# Mutating an antibody against glutaredoxin

The starting design is an antibody Fv whose heavy and light chains sit across helices and adjoining loops of a glutaredoxin from the Terrabacteria group.

Target: MDNLKLYVSTVCPFCKKVERFIKKNNIEGIEITNIDFNSDARDVLVEKGGKKQVPALDLGNKIMYESDDIIDFLGNRE

Starting design: VH: QVQLVQSGAEVKKPGASVKVSCKASGYDFLVYAIHWVRQAPGQGLEWMGRILPINDNTKYAPRLQDRVTMTRDTSTSTVYMELSSLRSEDTAVYYCARKYSTGGTEGIVWGQGTTVTVSS VL: DVVMTQSPLSLPVTLGQPASISCKSSQSVVDDYGITSLNWFQQRPGQSPRRLIYKASNRDSGVPDRFSGSGSGTDFTLKISRVEAEDVGVYYCMQLQLTSLTFGQGTRLEIK

Computed backbone of the complex, before any changes:
């Protein structure tokens, strides 16, 4: 099963909010990638989503950018 | 540019239903929640609920959950708010809204508002 | 759910004098990483709300510097250093970070 990707950066309080939600709720299937240390991932994010904004959830064919919307989505998958 | 354009004013009788539309443009409709907020004359703002269009996930304010339904039409990038069993106290301006954040900045885009008048 | 309580609800002010509006949240609006999603809005009759302050203390573009926001945790304050006639309206605090939008009751600022 392919994982969803969550793009984060090192100094990113909204990223930590999403990560805390994932941990607290034992949400599985999320690959977390820090774009500060992975320029290929950063380039993919900009190419797919049109901007270098984090946190960002890669849904395969779309990027979801708002942390609260990401939390809503992850908490209500299926 | 992000825009939310709402349907026109409605006049309804008690016991009827109203369905207000909100058409989104200038962004990817599926991946941003749209919220509904109303304001009765001389009153504060009341959050009614929100819908996330990609998966049709909704959350409603507890006071309204028995009477409110939010839906979307992805082909027209439009969300709808339907309020049933209308009462005179439902007379209000109804707004749709979208939250955003960019580079540590956050904000909200409002629709122009839809006046719903409930009178006998 | 978070409850936002504003005081005062009615605020008559003399032109040129300072004004202060309090907003208290039933739960901390500051997360583990220091993000405060507390906003202040101004609304004139028949208009959509206009944002003044975001993240508790940051003025939005085009907002005069006589407006300032402060506070942390559960207690927040909007100040107007010298009230002008154009400042008449209703002021709301609003929480954006939760999965909903939560508003204070509003504070009506009037010139007395």
């Amino acid at each position: 099963m392919d994982n969803l990707k969550l793009y984060v950066s090192t100094v990113c309080p909204f990223c930590k909010k999403v990560e805390r939600f994932i941990k607290k709720n034992n949400i599985e299937g999320i690959e977390i990638t820090n774009i500060d240390f992975n320029s290929d991932a950063r380039d993919v994010l900009v190419e797919k989503g049109g901007k270098k904004q984090v946190p960002a959830l890669d849904l395969g064919n779309k990027i979801m950018y708002e942390s609260d919307d990401i939390i809503d989505f992850l908490g209500n998958r299926e | 540019q992000v825009q939310l354009v709402q349907s026109g004013a409605e006049v309804k009788k008690p016991g009827a239903s109203v369905k207000v539309s909100c058409k989104a443009s200038g962004y990817d409709f599926l991946v941003y929640a749209i919220h509904w907020v109303r304001q009765a004359p001389g009153q504060g703002l009341e959050w009614m609920g929100r819908i996330l269009p990609i998966n049709d996930n909704t959350k409603y304010a507890p006071r309204l959950q028995d009477r409110v339904t939010m839906t979307r039409d992805t082909s027209t990038s439009t969300v709808y708010m339907e309020l049933s069993s209308l009462r005179s106290e439902d007379t209000a301006v109804y707004y749709c809204a979208r939250k955003y954040s960019t580079g540590g900045t956050e904000g909200i885009v409002w629709g122009q508002g839809t006046t719903v008048t409930v009178s006998s | 759910d978070v409850v936002m309580t504003q005081s005062p609800l009615s605020l008559p002010v003399t032109l040129g004098q300072p004004a202060s509006i309090s907003c208290k949240s039933s739960q901390s609006v500051v997360d583990d990483y220091g993000i405060t999603s507390l906003n202040w809005f101004q609304q004139r009759p028949g208009q959509s709300p206009r944002r003044l302050i975001y993240k508790a203390s940051n003025r939005d573009s085009g907002v005069p510097d006589r407006f300032s926001g402060s506070g942390s945790g559960t207690d927040f304050t909007l100040k107007i250093s010298r009230v002008e006639a154009e400042d008449v309206g209703v002021y709301y605090c609003m929480q954006l970070q939760l999965t909903s939008l939560t508003f204070g009751q509003g504070t009506r600022l009037e010139i007395k």

The heavy chain covers target residues from K62 to N76, including the acidic E66, D68, D69 and D72. The light chain meets target P13, F14, K16 and R20, and also reaches D72. Numbering runs sequentially along each chain, without an antibody scheme.

Every structure and binding outcome here comes from computation, not from experiment. Each round is compared with the working design, the best one so far.

## 1. What does heavy V31Y + light I35S do?

Heavy V31 rests against target K62 and M64, and light I35 against target P13 and F14. Predicted binding is far weaker, so the starting design stays. The mutant cannot be placed reliably on the target, leaving no contacts to interpret. Tyrosine may crowd its site, or serine may give up useful nonpolar surface, but their effects cannot be separated.

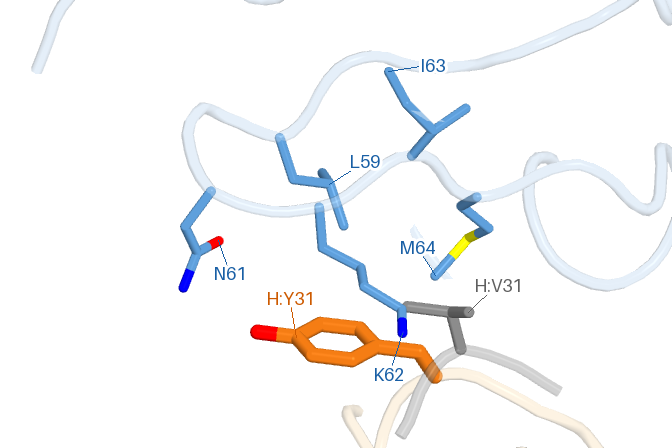
Heavy V31Y beside target K62, I63 and M64, with the old side chain gray, the new one orange and target residues blue. The close-ups each come from a single predicted structure, whose polar contacts are dashed; a bond that most other predictions lack is treated as absent in the text.

## 2. How does heavy L52F fare?

Heavy L52 lies against target M64 and F73. Predicted affinity rises, and the mutation enters the working design. Phenylalanine keeps both partners and reaches target D69 and D72, suggesting that its ring fills this partly hydrophobic site better. Nearby, heavy V31 gains target I63 and heavy N57 trades packing on target N76 for a hydrogen bond to its backbone, while heavy L30 and I54 lose contacts.

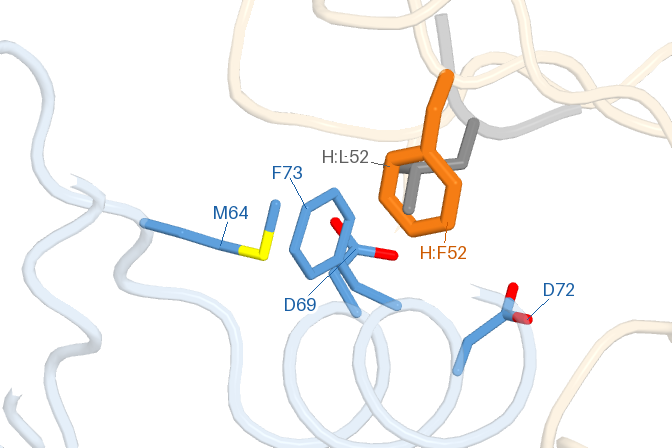
Heavy L52F with target M64, D69, D72 and F73.

## 3. What happens with light L98P?

Light L98 touches target I71. Proline is predicted to stabilize the complex and is carried forward. It touches the same residue, so the contacts do not explain the gain. Its ring restricts the backbone, which might hold the loop in a suitable shape.

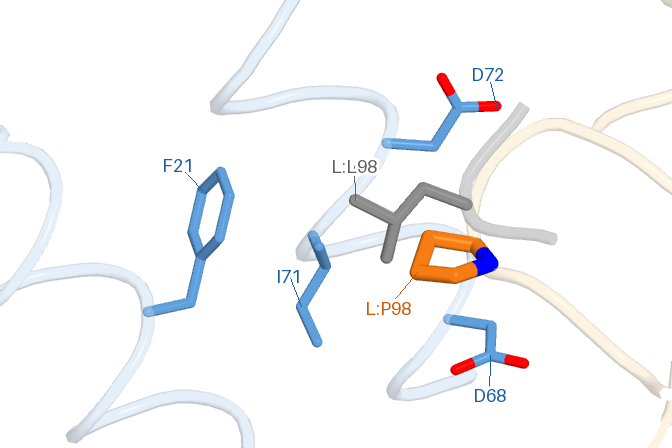
Light L98P near target F21, D68, I71 and D72.

## 4. What comes of heavy S101L + light Q97G?

Heavy S101 hydrogen-bonds to target E66 through both backbone and side chain, while light Q97 only grazes target D68. The predicted effect is negative, and the pair is dropped. Leucine keeps the backbone bond and meets target F14, but has no hydroxyl to offer. Glycine still grazes target D68, whose salt bridge with heavy K99 disappears. Either mutation could be responsible.

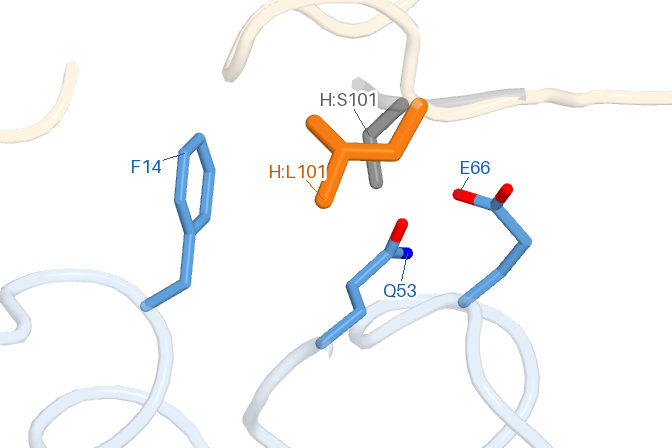
Heavy S101L with target F14, Q53 and E66.

## 5. What does heavy S101L do alone?

Heavy S101, hydrogen-bonded to target E66, now changes while light Q97 stays. Predicted affinity falls, so serine remains. Leucine retains the backbone bond and leans against target E66, but the side-chain bond is gone. A hydrocarbon is probably a poor substitute for a hydroxyl beside a carboxylate.

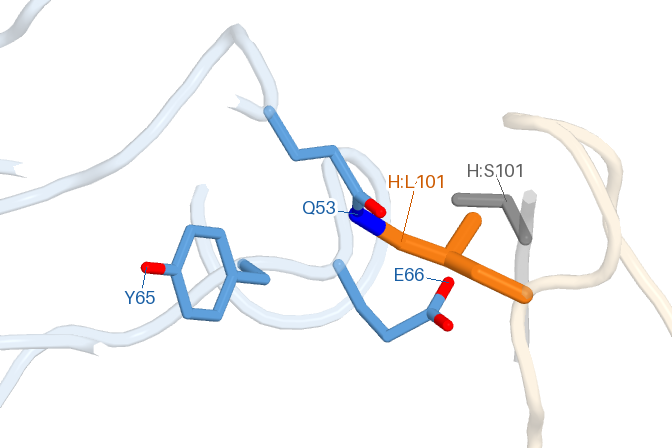
Heavy S101L beside target Q53, Y65 and E66.

## 6. How does heavy K99R + light K55Y turn out?

Heavy K99 forms a salt bridge with target D68, and light K55 just brushes target F14. Predicted binding is stronger, and both mutations join the working design.

Arginine bridges to target D68 and D69 and lies along E66 and D68, while tyrosine settles against target F14. Light P98 also gains target D68, and light I35 loses target K17. Arginine's broad charged group plausibly suits the clustered acids, and an aromatic ring suits phenylalanine, but neither mutation can take the credit alone.

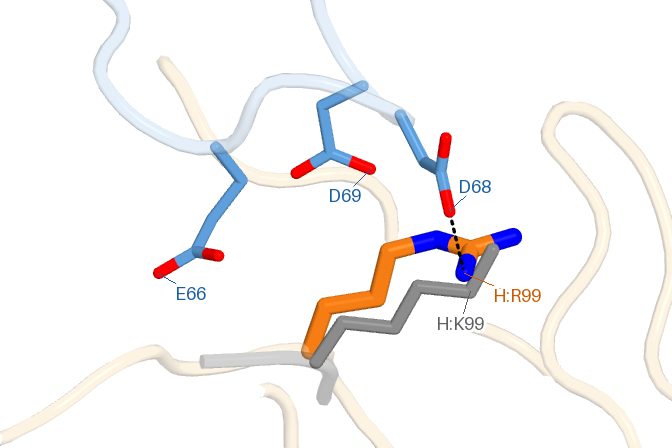
Heavy K99R among target E66, D68 and D69.

## 7. What follows from heavy R99Q + S101G?

Heavy R99 pairs with target D68 and D69, and heavy S101 bonds to target E66. Predicted affinity falls sharply, and neither mutation is kept. Glutamine only skims target E66, glycine has no lasting contact, and the backbone of heavy A33 loses its bond to target D69. New contacts, including a salt bridge from heavy E106 to target K51, apparently cannot replace the polar network around these acids.

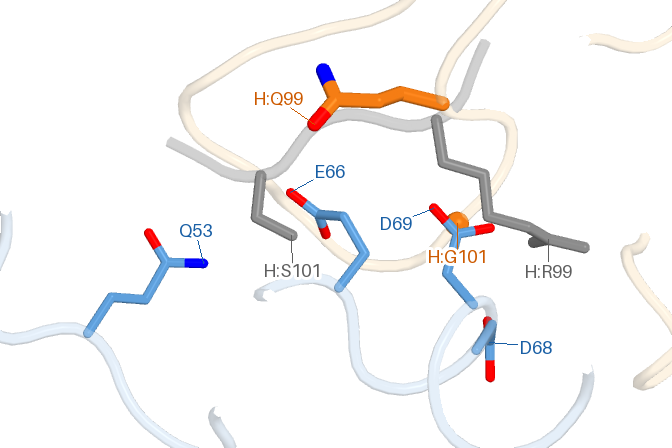
Heavy R99Q + S101G with target Q53, E66, D68 and D69.

## 8. What does heavy E106D + light I35Y bring?

Heavy E106 touches target F14 and sits near the like-charged target D68. Light I35 contacts target P13 and F14. Predicted binding is about the same, and the working design stands. Both new residues lose target F14, and aspartate leaves the possible repulsion in place. Light D32 gains a salt bridge to target K24 while light Y33 loses target K16, so gains and losses may cancel.

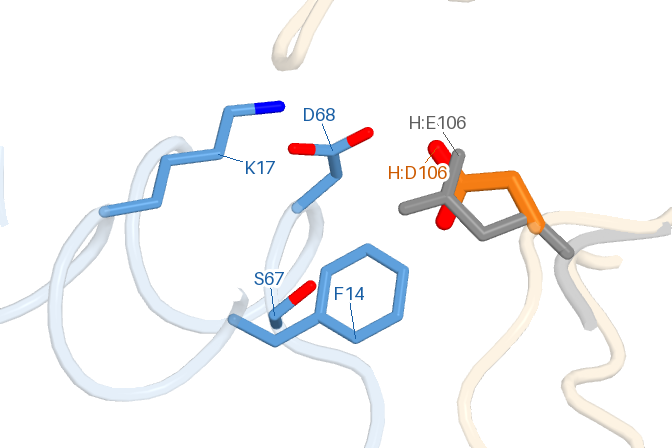
Heavy E106D near target F14, K17, S67 and D68.

## 9. How does heavy S101L behave in the current working design?

Heavy S101 still bonds to target E66, now with heavy R99 and light Y55 present. The mutation is again predicted to destabilize the complex and is set aside. Leucine contacts target F14, and its backbone bonds to target Q53 and E66. Even these additions seem not to repay the loss of the hydroxyl.

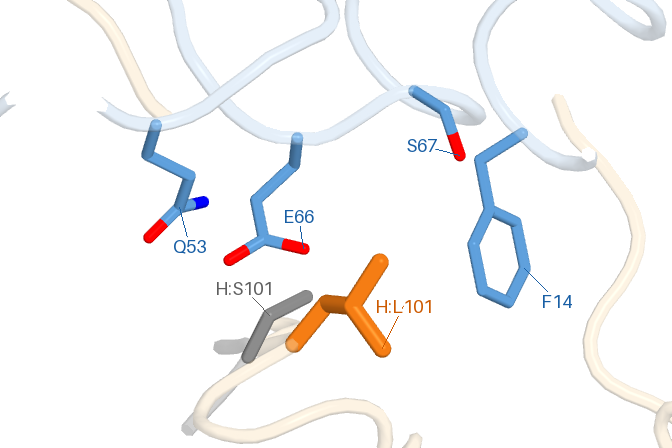
Heavy S101L with target F14, Q53, E66 and S67.

## 10. What is the effect of heavy V31T?

Heavy V31 sits against target K62, I63 and M64. The predicted effect is neutral, so valine stays. Threonine, similar in shape, keeps those contacts and adds a hydrogen bond to the backbone of target I63. That bond may only offset the cost of taking a hydroxyl out of water.

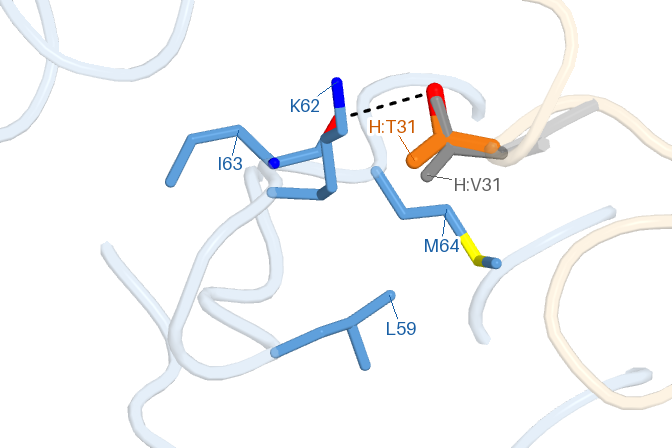
Heavy V31T beside target K62, I63 and M64.

## 11. How does light I35M fare?

Light I35 rests on target P13 and F14. Predicted affinity holds about level, and the mutation is not adopted. Methionine keeps only target P13, while heavy N57 gains a hydrogen bond to target E78. Contact with target F14 from this position may matter little.

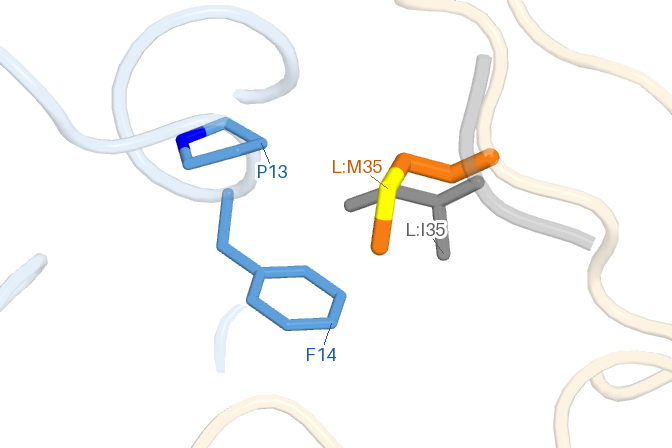
Light I35M with target P13 and F14.

## 12. What happens with heavy Y32I?

Heavy Y32 lies against target E66. Predicted binding is weaker, so tyrosine is retained. Isoleucine makes only glancing contact with target E66 and D69. Heavy A33 loses its backbone bond to target D69, heavy R99 its packing on target E66, and heavy E106 its contact with target F14. The ring probably helps position its neighbors.

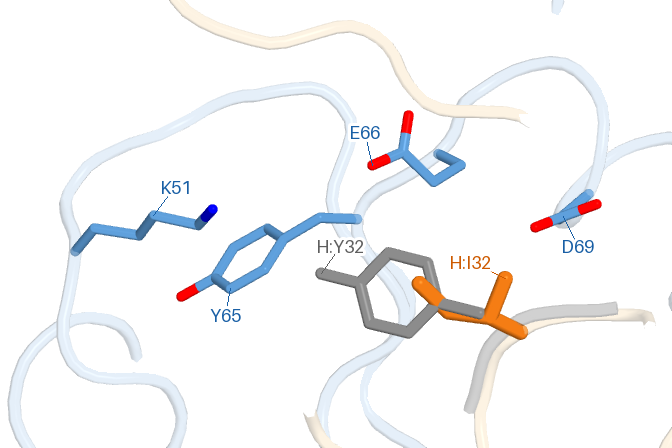
Heavy Y32I near target K51, Y65, E66 and D69.

## 13. What comes of heavy R99F + light D31W?

Heavy R99 bridges to target D68 and D69, whereas light D31 scarcely reaches target K17. The predicted effect is strongly negative, and the pair is discarded. Tryptophan now lies against target K17, but phenylalanine only brushes target D69, and heavy A33 and K59 lose their hydrogen bonds. Removing the positive charge from the acidic patch is the likely cause, although this round does not isolate it.

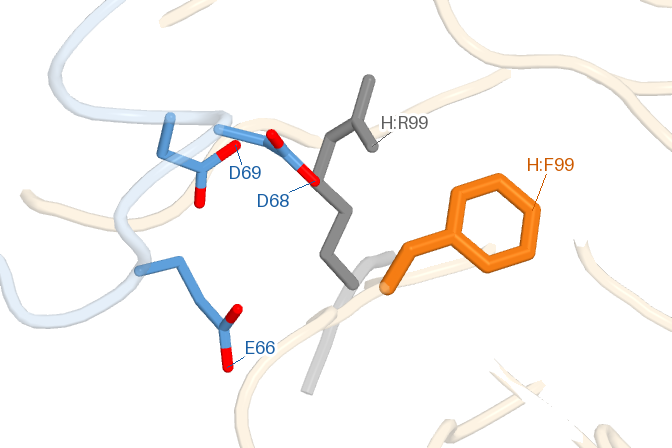
Heavy R99F among target E66, D68 and D69.

## 14. What does heavy K59R do?

Heavy K59 rests against target N76 and hydrogen-bonds to it. Predicted binding is essentially unchanged, and lysine stays. Arginine keeps the bond without the packing, suggesting that either long hydrogen-bond donor serves here.

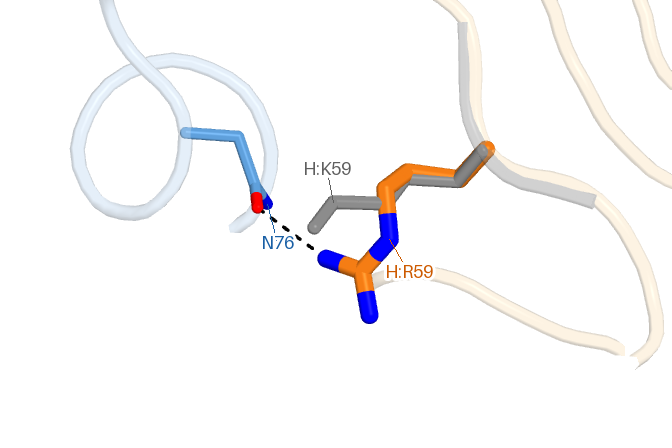
Heavy K59R beside target N76.

## 15. How does light I35V turn out?

Light I35 touches target P13 and F14. Predicted affinity hardly moves, so isoleucine remains. The shorter valine has no persistent target contact, while light D32 gains a salt bridge to target K24. Either that bridge compensates or the original packing contributes little.

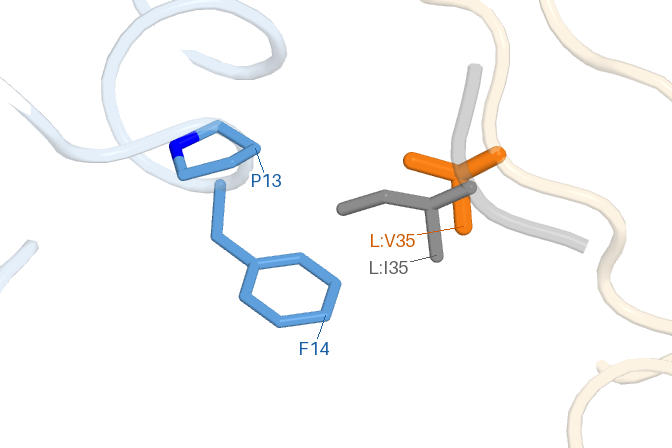
Light I35V near target P13 and F14.

## 16. What follows from light Y33F?

Light Y33 lies along target K16. The predicted effect is about neutral, and the working design is unchanged. Phenylalanine keeps that contact and adds target R20, so the tyrosine hydroxyl appears dispensable.

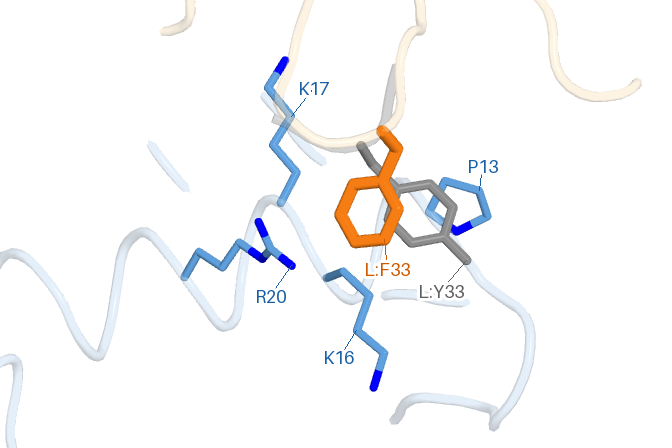
Light Y33F with target P13, K16, K17 and R20.

## 17. What does light I35V + T99R bring?

Light I35 contacts target P13 and F14, and light T99 both touches and hydrogen-bonds to target D72. The pair is predicted to destabilize the complex and is dropped. Valine only grazes target K17. Arginine still touches target D72, but loses the hydrogen bond and forms no salt bridge.

Since light I35V alone is neutral, light T99R is the likely cause. An opposite charge seems of little use without the geometry to pair it.

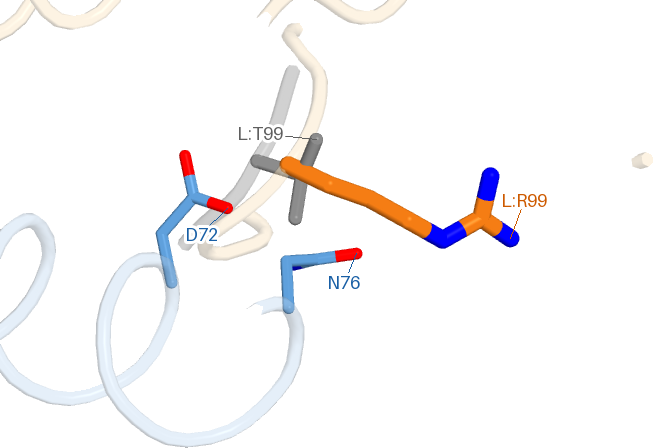
Light T99R beside target D72 and N76.

## 18. What is the effect of light P98L?

Light P98 sits against target D68 and I71, and this mutation restores the starting residue. Predicted affinity falls, so proline stays. Leucine now finds no stable contact, and heavy R99 loses its salt bridge to target D68. Together with round 3, this suggests that proline helps organize this part of the interface.

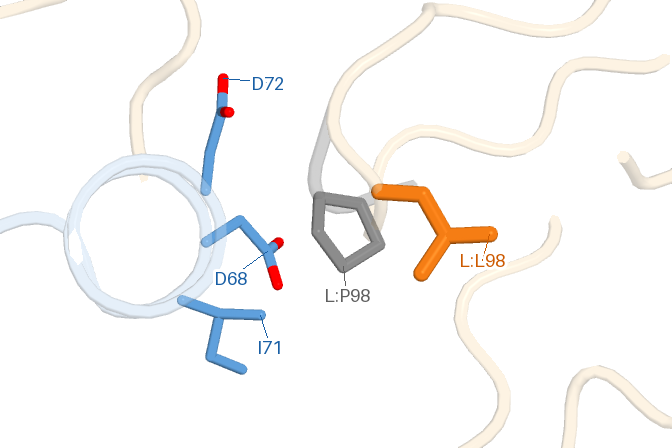
Light P98L with target D68, I71 and D72.

## Which design comes out ahead?

The best design carries heavy L52F + K99R and light K55Y + L98P, from rounds 2, 3 and 6. Its predicted binding is far stronger than that of the starting design, and its interface is modelled with confidence.

Final design: VH: QVQLVQSGAEVKKPGASVKVSCKASGYDFLVYAIHWVRQAPGQGLEWMGRIFPINDNTKYAPRLQDRVTMTRDTSTSTVYMELSSLRSEDTAVYYCARRYSTGGTEGIVWGQGTTVTVSS VL: DVVMTQSPLSLPVTLGQPASISCKSSQSVVDDYGITSLNWFQQRPGQSPRRLIYYASNRDSGVPDRFSGSGSGTDFTLKISRVEAEDVGVYYCMQLQPTSLTFGQGTRLEIK

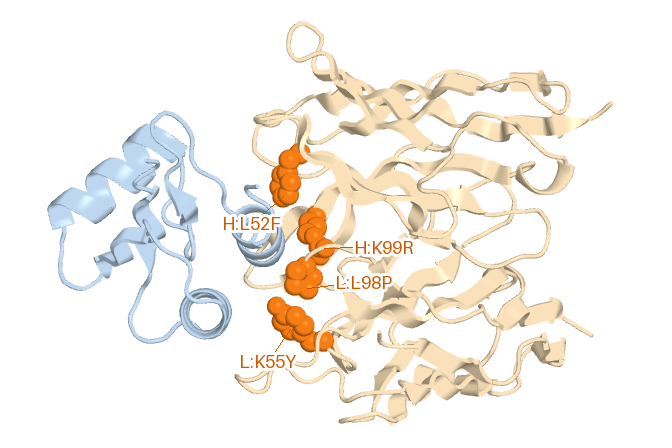
The whole final complex, with the target pale blue, the binder pale orange and side chains that differ from the start as orange spheres.

## What does this target want from a binder?

The predictions favor well-placed positive charges and hydrogen-bond donors facing the target's acids. Heavy R99 pairs with target D68 and D69, the small hydroxyl of heavy S101 bonds to target E66, and heavy R50 and light T99 engage target D72. The backbone of heavy A33 adds a bond to target D69.

Around this network they favor rings: heavy F52 against target M64 and F73, heavy Y32 against target E66, and a rigid proline at light 98 beside target D68 and I71. Light Y55 on target F14 fits the pattern, though it is never tested alone.

Similar side chains are tolerated at heavy 31, heavy 59 and light 33, as are several hydrophobic ones at light 35, all without predicted gain. The predictions argue against trading the hydroxyl at heavy 101 for nonpolar bulk, or putting branched aliphatic residues at heavy 32 or light 98. Less directly, paired mutations warn against an uncharged residue at heavy 99, arginine at light 99, and tyrosine at heavy 31 combined with serine at light 35.